# Design review: a minibinder against a Bacillales DUF4879 protein

The target is a DUF4879 domain-containing protein from Bacillales.

Target sequence, possibly one domain of the protein: MSTFGPAPPLSFLSVYAAYSEKHPDFEYFDEFQFRSAADHGGAYMHVVTAEIGYGHLRQATMEGTRLQSIHSQHIDLTGDNIIDGWFYWWDASGFEEGQFQFQNRSTNHPWNLMSDFIFIQ

Starting minibinder sequence: RSELIRRYFRFTQKLSAGYEALDDDDLEEAVRLLEEAEEIAEEGLEAHEEEVSEELEPLRERLARR

Structure prediction before any mutation:
Amino acid sequence: MSTFGPAPPLSFLSVYAAYSEKHPDFEYFDEFQFRSAADHGGAYMHVVTAEIGYGHLRQATMEGTRLQSIHSQHIDLTGDNIIDGWFYWWDASGFEEGQFQFQNRSTNHPWNLMSDFIFIQ
Amino acid sequence: RSELIRRYFRFTQKLSAGYEALDDDDLEEAVRLLEEAEEIAEEGLEAHEEEVSEELEPLRERLARR
């Protein structure tokens, strides 16, 4: 659903959490974390990204391989039924570890690019 | 803001689990999970807390009638 007025640009973007067969509970990542604390891998691995604002060129890679999004969920922090952002689930199954990178570009002025990364062990 | 986003995510996971329990006709588990979601929403997610509280009322009534 669209918002009233122009769609706001991206103001927050992070690699947010991951879970996998070896670590099935979400491991949440902190702002300054560059490596997962838990050991991941197994039959499945999913990485969750978070973004506030509206972007249209989101891309997630694991070791340079482009990943597919398998699920998304809106963010509405104030409960006013206006979408503030999104969580996206990315399918990294088949990797036991690797550098996960995520980026997106705003749909509106100033068309800023935001990115984040983490090494998932 | 990062902390609020984290609280929101936890809230939505618990809420989703509660609705899954409801779809499975596990009314006791559904109420328990939704009450946990309500608790998570208490600090900083007041509109969401209110919505969950309203949804819990009829479920609690159904549970009491069993």

Nothing here is measured in a lab: every structure and every effect is a computed prediction.

## Binder helix 3 and the target's D76 loop

Trial 1 is H48->K. Binder H48, on helix 3, hydrogen-bonds to the backbone of target D76 and rests against target G79. Predicted binding is weaker, and the starting design remains the current lead. The variant cannot be placed reliably on the target, so its contacts are unknown. A flexible lysine may fit this loop backbone less well than a compact histidine ring.

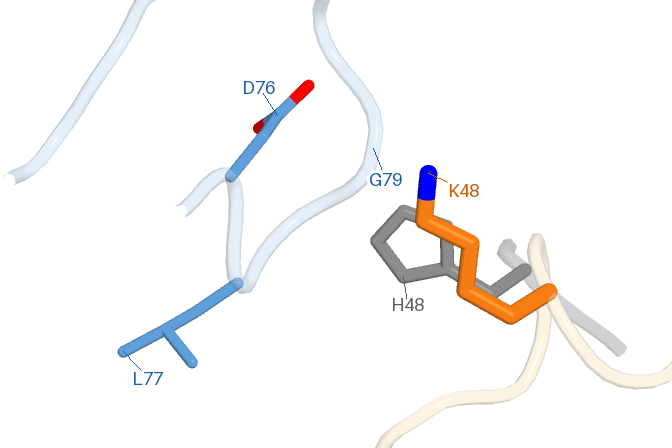
H48->K beside target D76, L77 and G79, with the old side chain gray, the new one orange and target residues blue. Dashes in these pictures mark polar contacts in a single prediction; some don't hold up in repeat predictions, and the text doesn't count them.

## Binder helix 1 and the target's aromatic strands

Trial 2 combines I5->T and Q13->R on helix 1. Binder I5 lies against target F12, I52 and F87, while Q13 touches target F26. Predicted affinity rises, and both substitutions enter the current lead.

The binder shifts on the target. T5 keeps only target F12, while R13 lies along target Y16 and Y28, hydrogen-bonds to the F29 backbone and forms a salt bridge with D30. Binder R6 gives up its polar links to target Y16, F29 and D30, and binder F9 gains target F12, A50 and I52. R13 seems to take over from R6, and the smaller threonine may make room for F9, but neither substitution is tested alone.

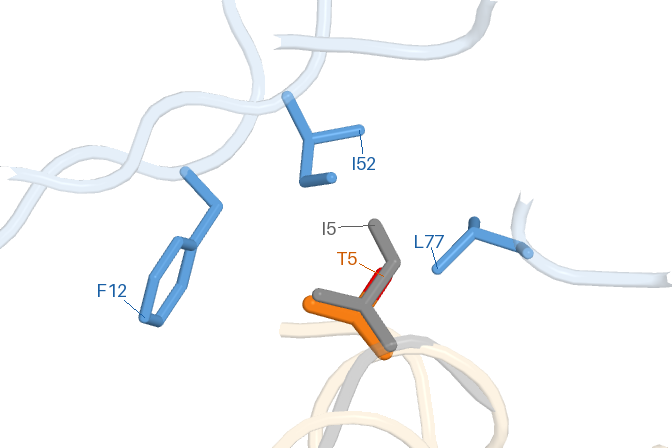
I5->T near target F12, I52 and L77, with the old binder laid onto the new pose.

Trial 3, R13->F, replaces the arginine that contacts target Y16, Y28, F29 and D30. Predicted affinity falls sharply, so R13 stays. No dependable pose emerges. Phenylalanine could in principle pack against the tyrosines, but its side chain offers neither charge nor a hydrogen-bond donor, which suggests that this site needs more than packing.

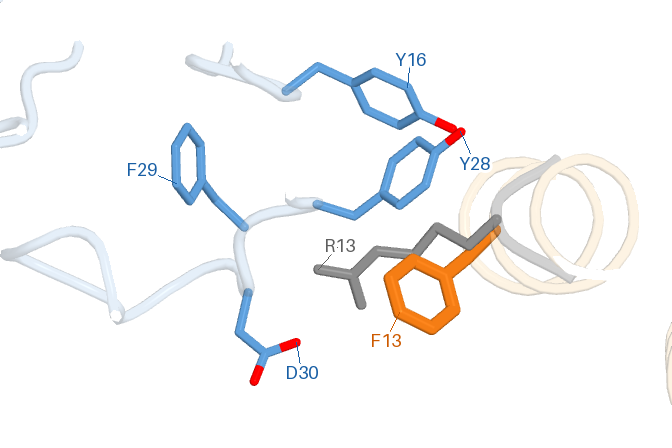
R13->F among target Y16, Y28, F29 and D30.

Trial 4 pairs F9->Y with R13->K. Binder F9 sits among target F12, Y16, A50, I52, I75 and F87, and R13 reaches past the target's tyrosines to F29 and D30. The pair makes predicted binding much weaker and is not kept. The variant's placement is uncertain. A tyrosine hydroxyl may be costly to bury in this hydrophobic patch, and lysine keeps the charge but lacks arginine's flat, hydrogen-bonding guanidinium group. Either could be responsible.

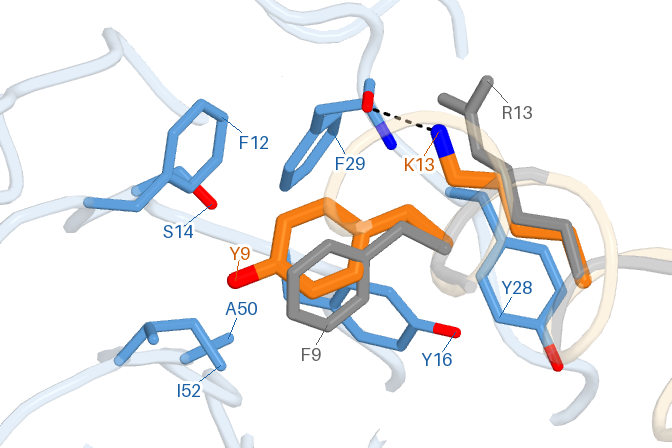
F9->Y and R13->K with target F12, Y16, Y28, F29, A50 and I52.

Trial 5 makes T12->D, at a helix 1 threonine that now hydrogen-bonds to target Y16. Predicted binding is stronger, and D12 joins the current lead. The aspartate keeps that hydrogen bond and also touches target F87, while binder F9 gains a backbone hydrogen bond to target Y16. A carboxylate is a good acceptor for a tyrosine hydroxyl, so it may seat this part of the helix more firmly.

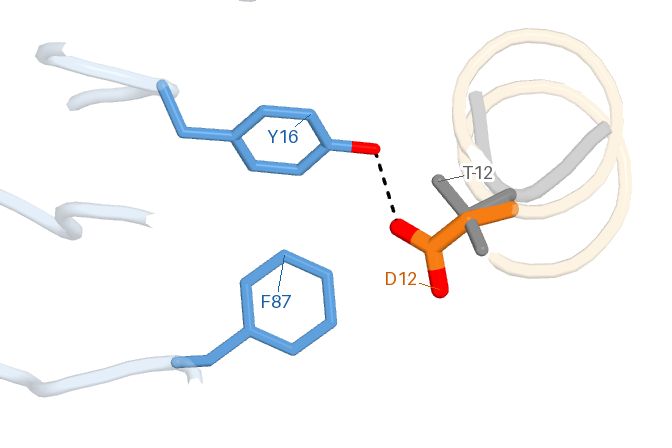
T12->D next to target Y16 and F87.

## The interface rim at target Y28 and G79

Trial 6 brings together S16->E on helix 1 and A47->V on helix 3. Binder S16 only grazes target Y28, and A47 rests on target G79. Predicted affinity is essentially unchanged, and neither substitution is kept. E16 and V47 make much the same contacts as their predecessors. Binder E20 loses its hydrogen bond to the target F26 backbone, while binder D24 is no longer near the like-charged target D25. These changes may offset each other.

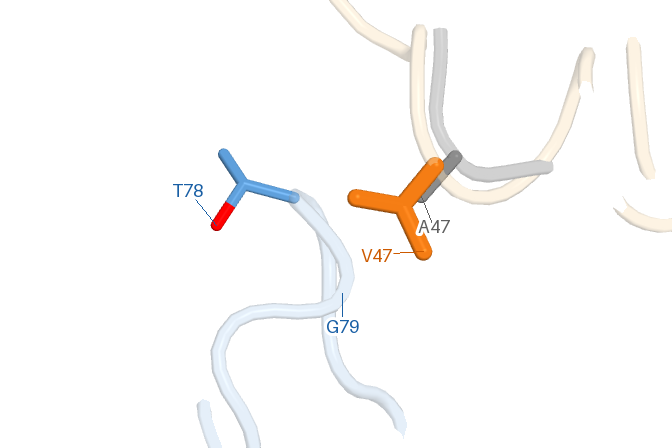
A47->V beside target T78 and G79.

## The center of helix 1 around target Y16

Trial 7 tests D12->S with R13->F. Binder D12 contacts target Y16 and F87, while R13 leans on target Y28 and bonds to F29 and D30. A large fall in predicted affinity leaves the current lead in place. There is no trustworthy pose to inspect, but R13->F already causes a large loss alone and could account for this one.

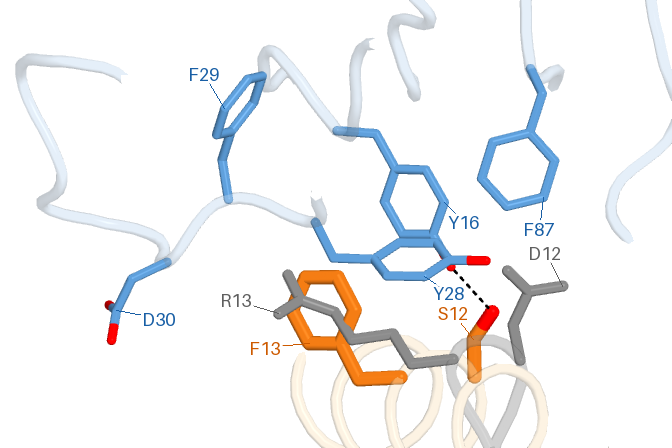
D12->S and R13->F with target Y16, Y28, F29, D30 and F87.

Trial 8 changes the same positions through D12->V and R13->Q, replacing the binder's polar partners for target Y16, F29 and D30. Predicted binding is far weaker, and both substitutions are dropped. The complex is too uncertain to show contacts. Valine's side chain cannot hydrogen-bond to target Y16, and neutral glutamine cannot form a salt bridge with target D30, so both changes plausibly contribute.

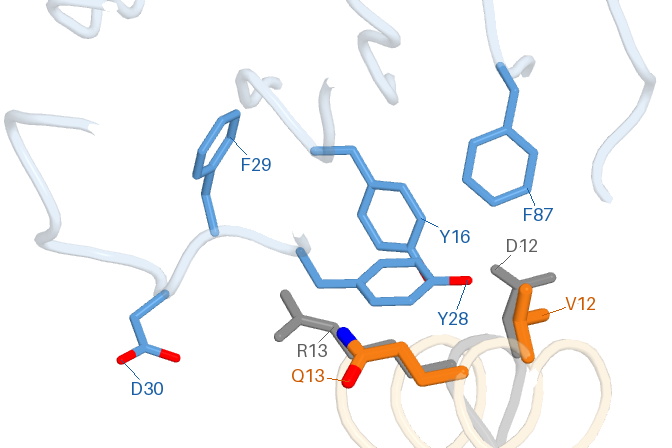
D12->V and R13->Q with target Y16, Y28, F29, D30 and F87.

Trial 9 makes F9->V and R13->E. Binder F9 covers the hydrophobic patch around target A50 and I52, and R13 pairs with target D30. Predicted affinity falls steeply, and the current lead stands. No clear binding arrangement is found. Valine probably covers too little of the patch, and glutamate would face the negative charge of target D30, though the trial cannot separate these effects.

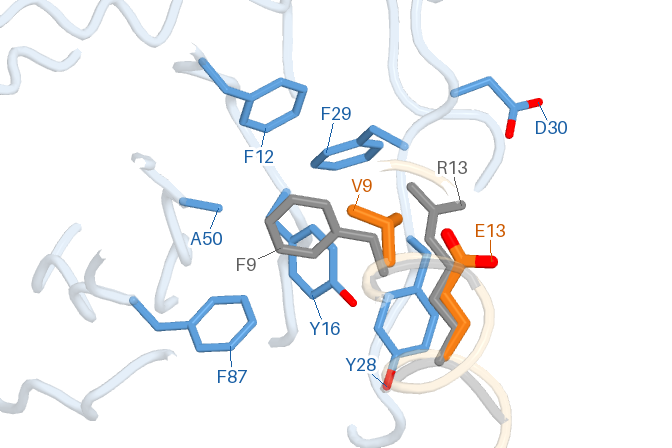
F9->V and R13->E laid onto the earlier design's pose, with target F12, Y16, Y28, F29, D30, A50 and F87.

Trial 10 tries D12->S alone, at the aspartate that hydrogen-bonds to target Y16 and touches target F87. The result is weaker predicted binding, so D12 stays. Serine scarcely reaches either residue. Binder F9 also loses its backbone hydrogen bond to target Y16, and binder E20 lets go of target D25 and F26. Serine seems too small to maintain the link to Y16, with effects farther along the helix.

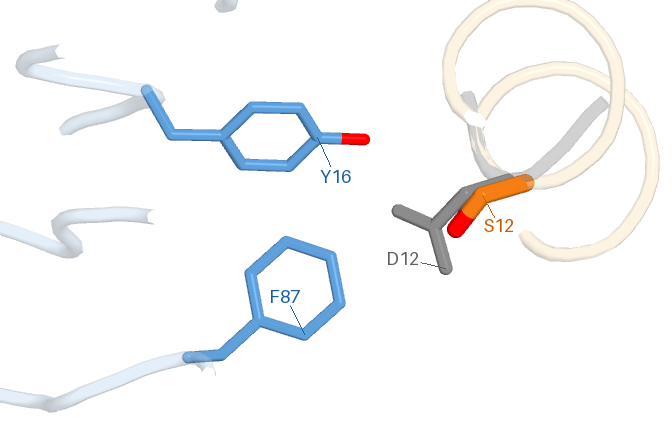
D12->S next to target Y16 and F87.

Trial 11 combines F9->V and R13->N, replacing the ring on the target's hydrophobic patch and the arginine that engages target Y28, F29 and D30. Predicted binding is much weaker, and neither is carried forward. The binder's position is unresolved. Asparagine is short and uncharged, and valine offers little packing surface, so either may be at fault.

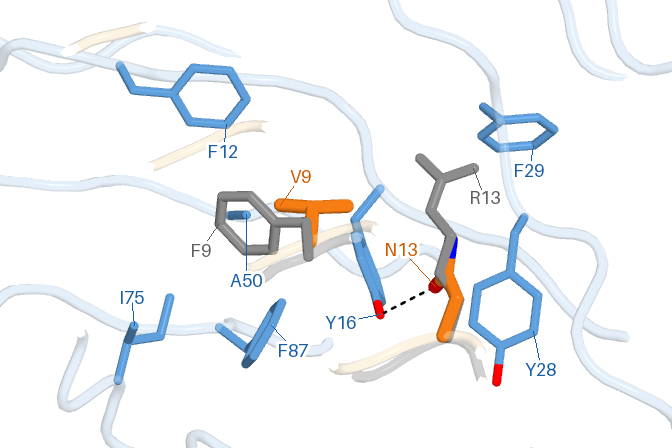
F9->V and R13->N with target F12, Y16, Y28, F29, A50, I75 and F87.

## The binder's N-terminus and target F12

Trial 12 pairs R1->E with T5->S. Binder R1, just ahead of helix 1, touches target F12 and forms a salt bridge with target E31, and T5 also touches target F12. Predicted binding holds about level, and the current lead is retained. S5 still meets target F12, but E1 finds no lasting partner. Binder E20 and D24 also lose their contacts with the target's D25 loop. The terminal salt bridge appears dispensable, perhaps because it is exposed and mobile.

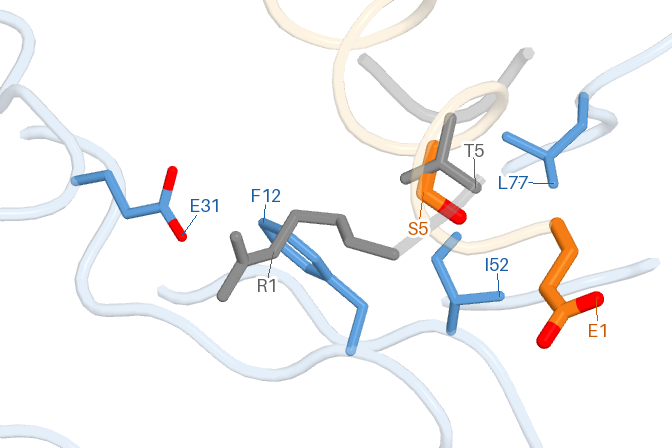
R1->E and T5->S near target F12, E31, I52 and L77.

## Helix 1 from target Y16 to the D25 loop

Trial 13 makes D12->F and E20->M. Binder D12 contacts target Y16 and F87. E20, farther along helix 1, sits against the like-charged target D25 and hydrogen-bonds to the target F26 backbone. Predicted affinity falls a long way, and the pair is discarded. The new phenylalanine touches target Y16, Q73 and F87, and the methionine touches target F26, but neither keeps its predecessor's hydrogen bond. Hydrophobic contact apparently fails to replace these polar links.

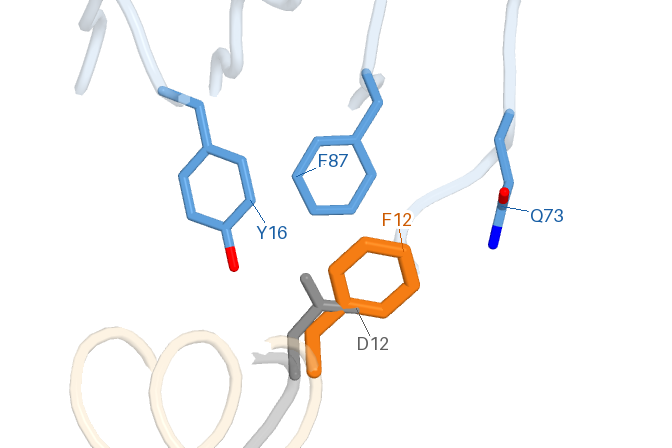
D12->F among target Y16, Q73 and F87.

Trial 14 tests S16->G and A17->R, at neighboring binder residues that only brush target Y28. Predicted binding is stronger, and both pass into the current lead. G16 remains marginal, whereas R17 lies against target Y28. Binder F9 loses its backbone hydrogen bond to target Y16. Arginine often interacts well with aromatic rings, which may explain the gain, although glycine's share is unknown.

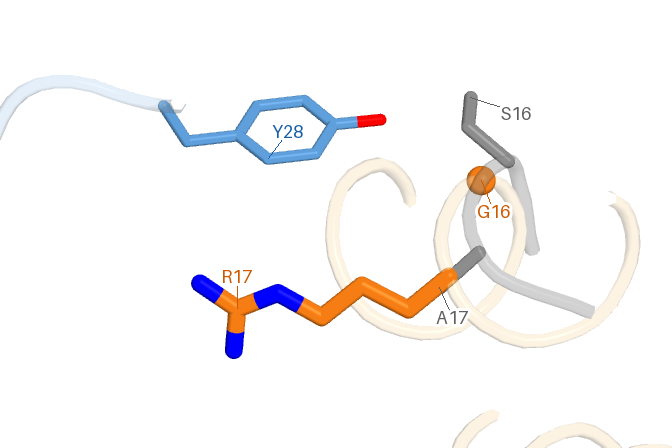
S16->G and A17->R beside target Y28.

Trial 15 combines D12->W, at the binder's contact with target Y16 and F87, and E20->Q, at its contact with target D25 and F26. Far weaker predicted binding rules out the pair. W12 hardly meets target Y16, and binder R13 loses its hydrogen bond to the target F29 backbone. Q20 keeps the loop contacts without the charge repulsion. The bulky tryptophan is therefore the likelier cause, though it is not tested alone.

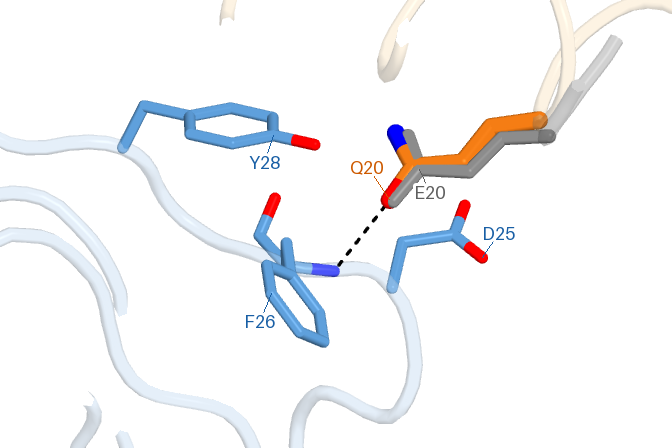
E20->Q near target D25, F26 and Y28.

Trial 16 makes E20->N and D24->R. Both binder acids lie near the negative target D25, and E20 also hydrogen-bonds to the target F26 backbone. Predicted affinity rises, and the variant becomes the current lead.

N20 keeps the contact with target D25 and the bond to F26, while R24 forms a salt bridge with target D25. Binder D12 gains packing against target Y16, R17 hydrogen-bonds to the target Y28 backbone, and R13 trades its bond to target F29 for a backbone hydrogen bond to Y16. Binder A47 leaves target G79. Turning repulsion into attraction is the likely benefit, with credit going to the pair.

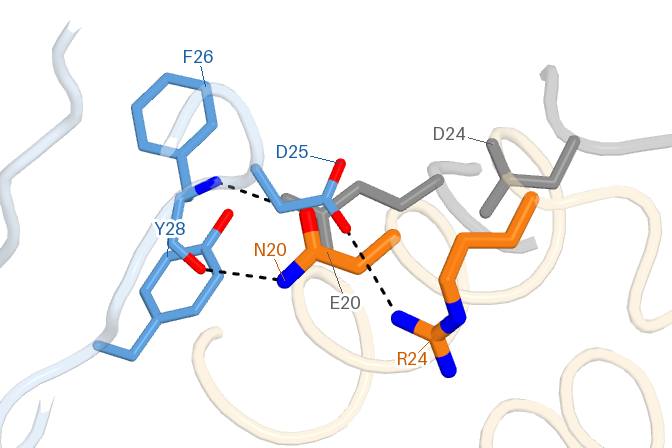
E20->N and D24->R with target D25, F26 and Y28.

## The whole interface

The best design comes from trial 16 and carries I5->T, T12->D, Q13->R, S16->G, A17->R, E20->N and D24->R. Its predicted binding is far stronger than the starting design's, and its interface is modelled with confidence.

Final sequence: RSELTRRYFRFDRKLGRGYNALDRDDLEEAVRLLEEAEEIAEEGLEAHEEEVSEELEPLRERLARR

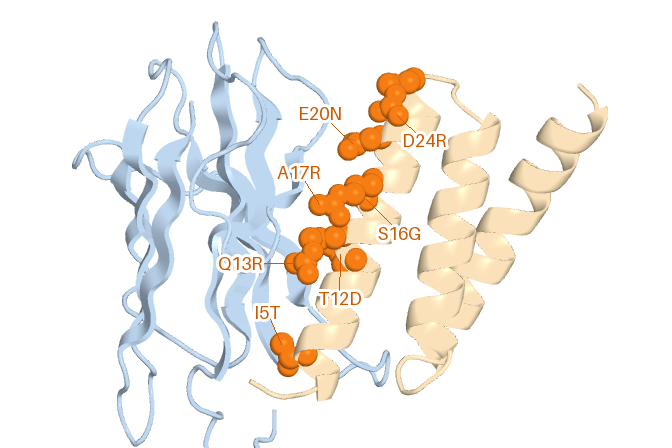
The final complex, with the target pale blue, the binder pale orange and side chains that differ from the start as orange spheres.

The predictions favor a helix lying across the target's aromatic strands, with arginine at binder position 13 to pack against target Y16 and Y28 and pair with D30. Every variant that replaces this arginine has much weaker predicted binding, although only phenylalanine is tested alone. At position 12 they favor aspartate, hydrogen-bonded to target Y16. Serine does less well there, and valine, phenylalanine and tryptophan each belong to a pair that fares very poorly.

Binder F9 covers the hydrophobic patch and is worth keeping, though it is only ever changed together with R13. Beside it, position 5 accepts a small threonine or serine. Binder L4, Y8 and H48 hold the target stretch from I75 to T78, with histidine preferred over lysine at 48. Positions 1, 16 and 47 appear tolerant.

Toward the target's acidic loops, the predictions favor arginine at binder position 17, against target Y28 and D30, and a neutral amide at 20 with arginine at 24, facing target D25. All of these come from paired substitutions. The predictions argue against crowding target D25 with acids, and against trading the hydrogen bonds and salt bridge at binder positions 12 and 13 for hydrophobic bulk.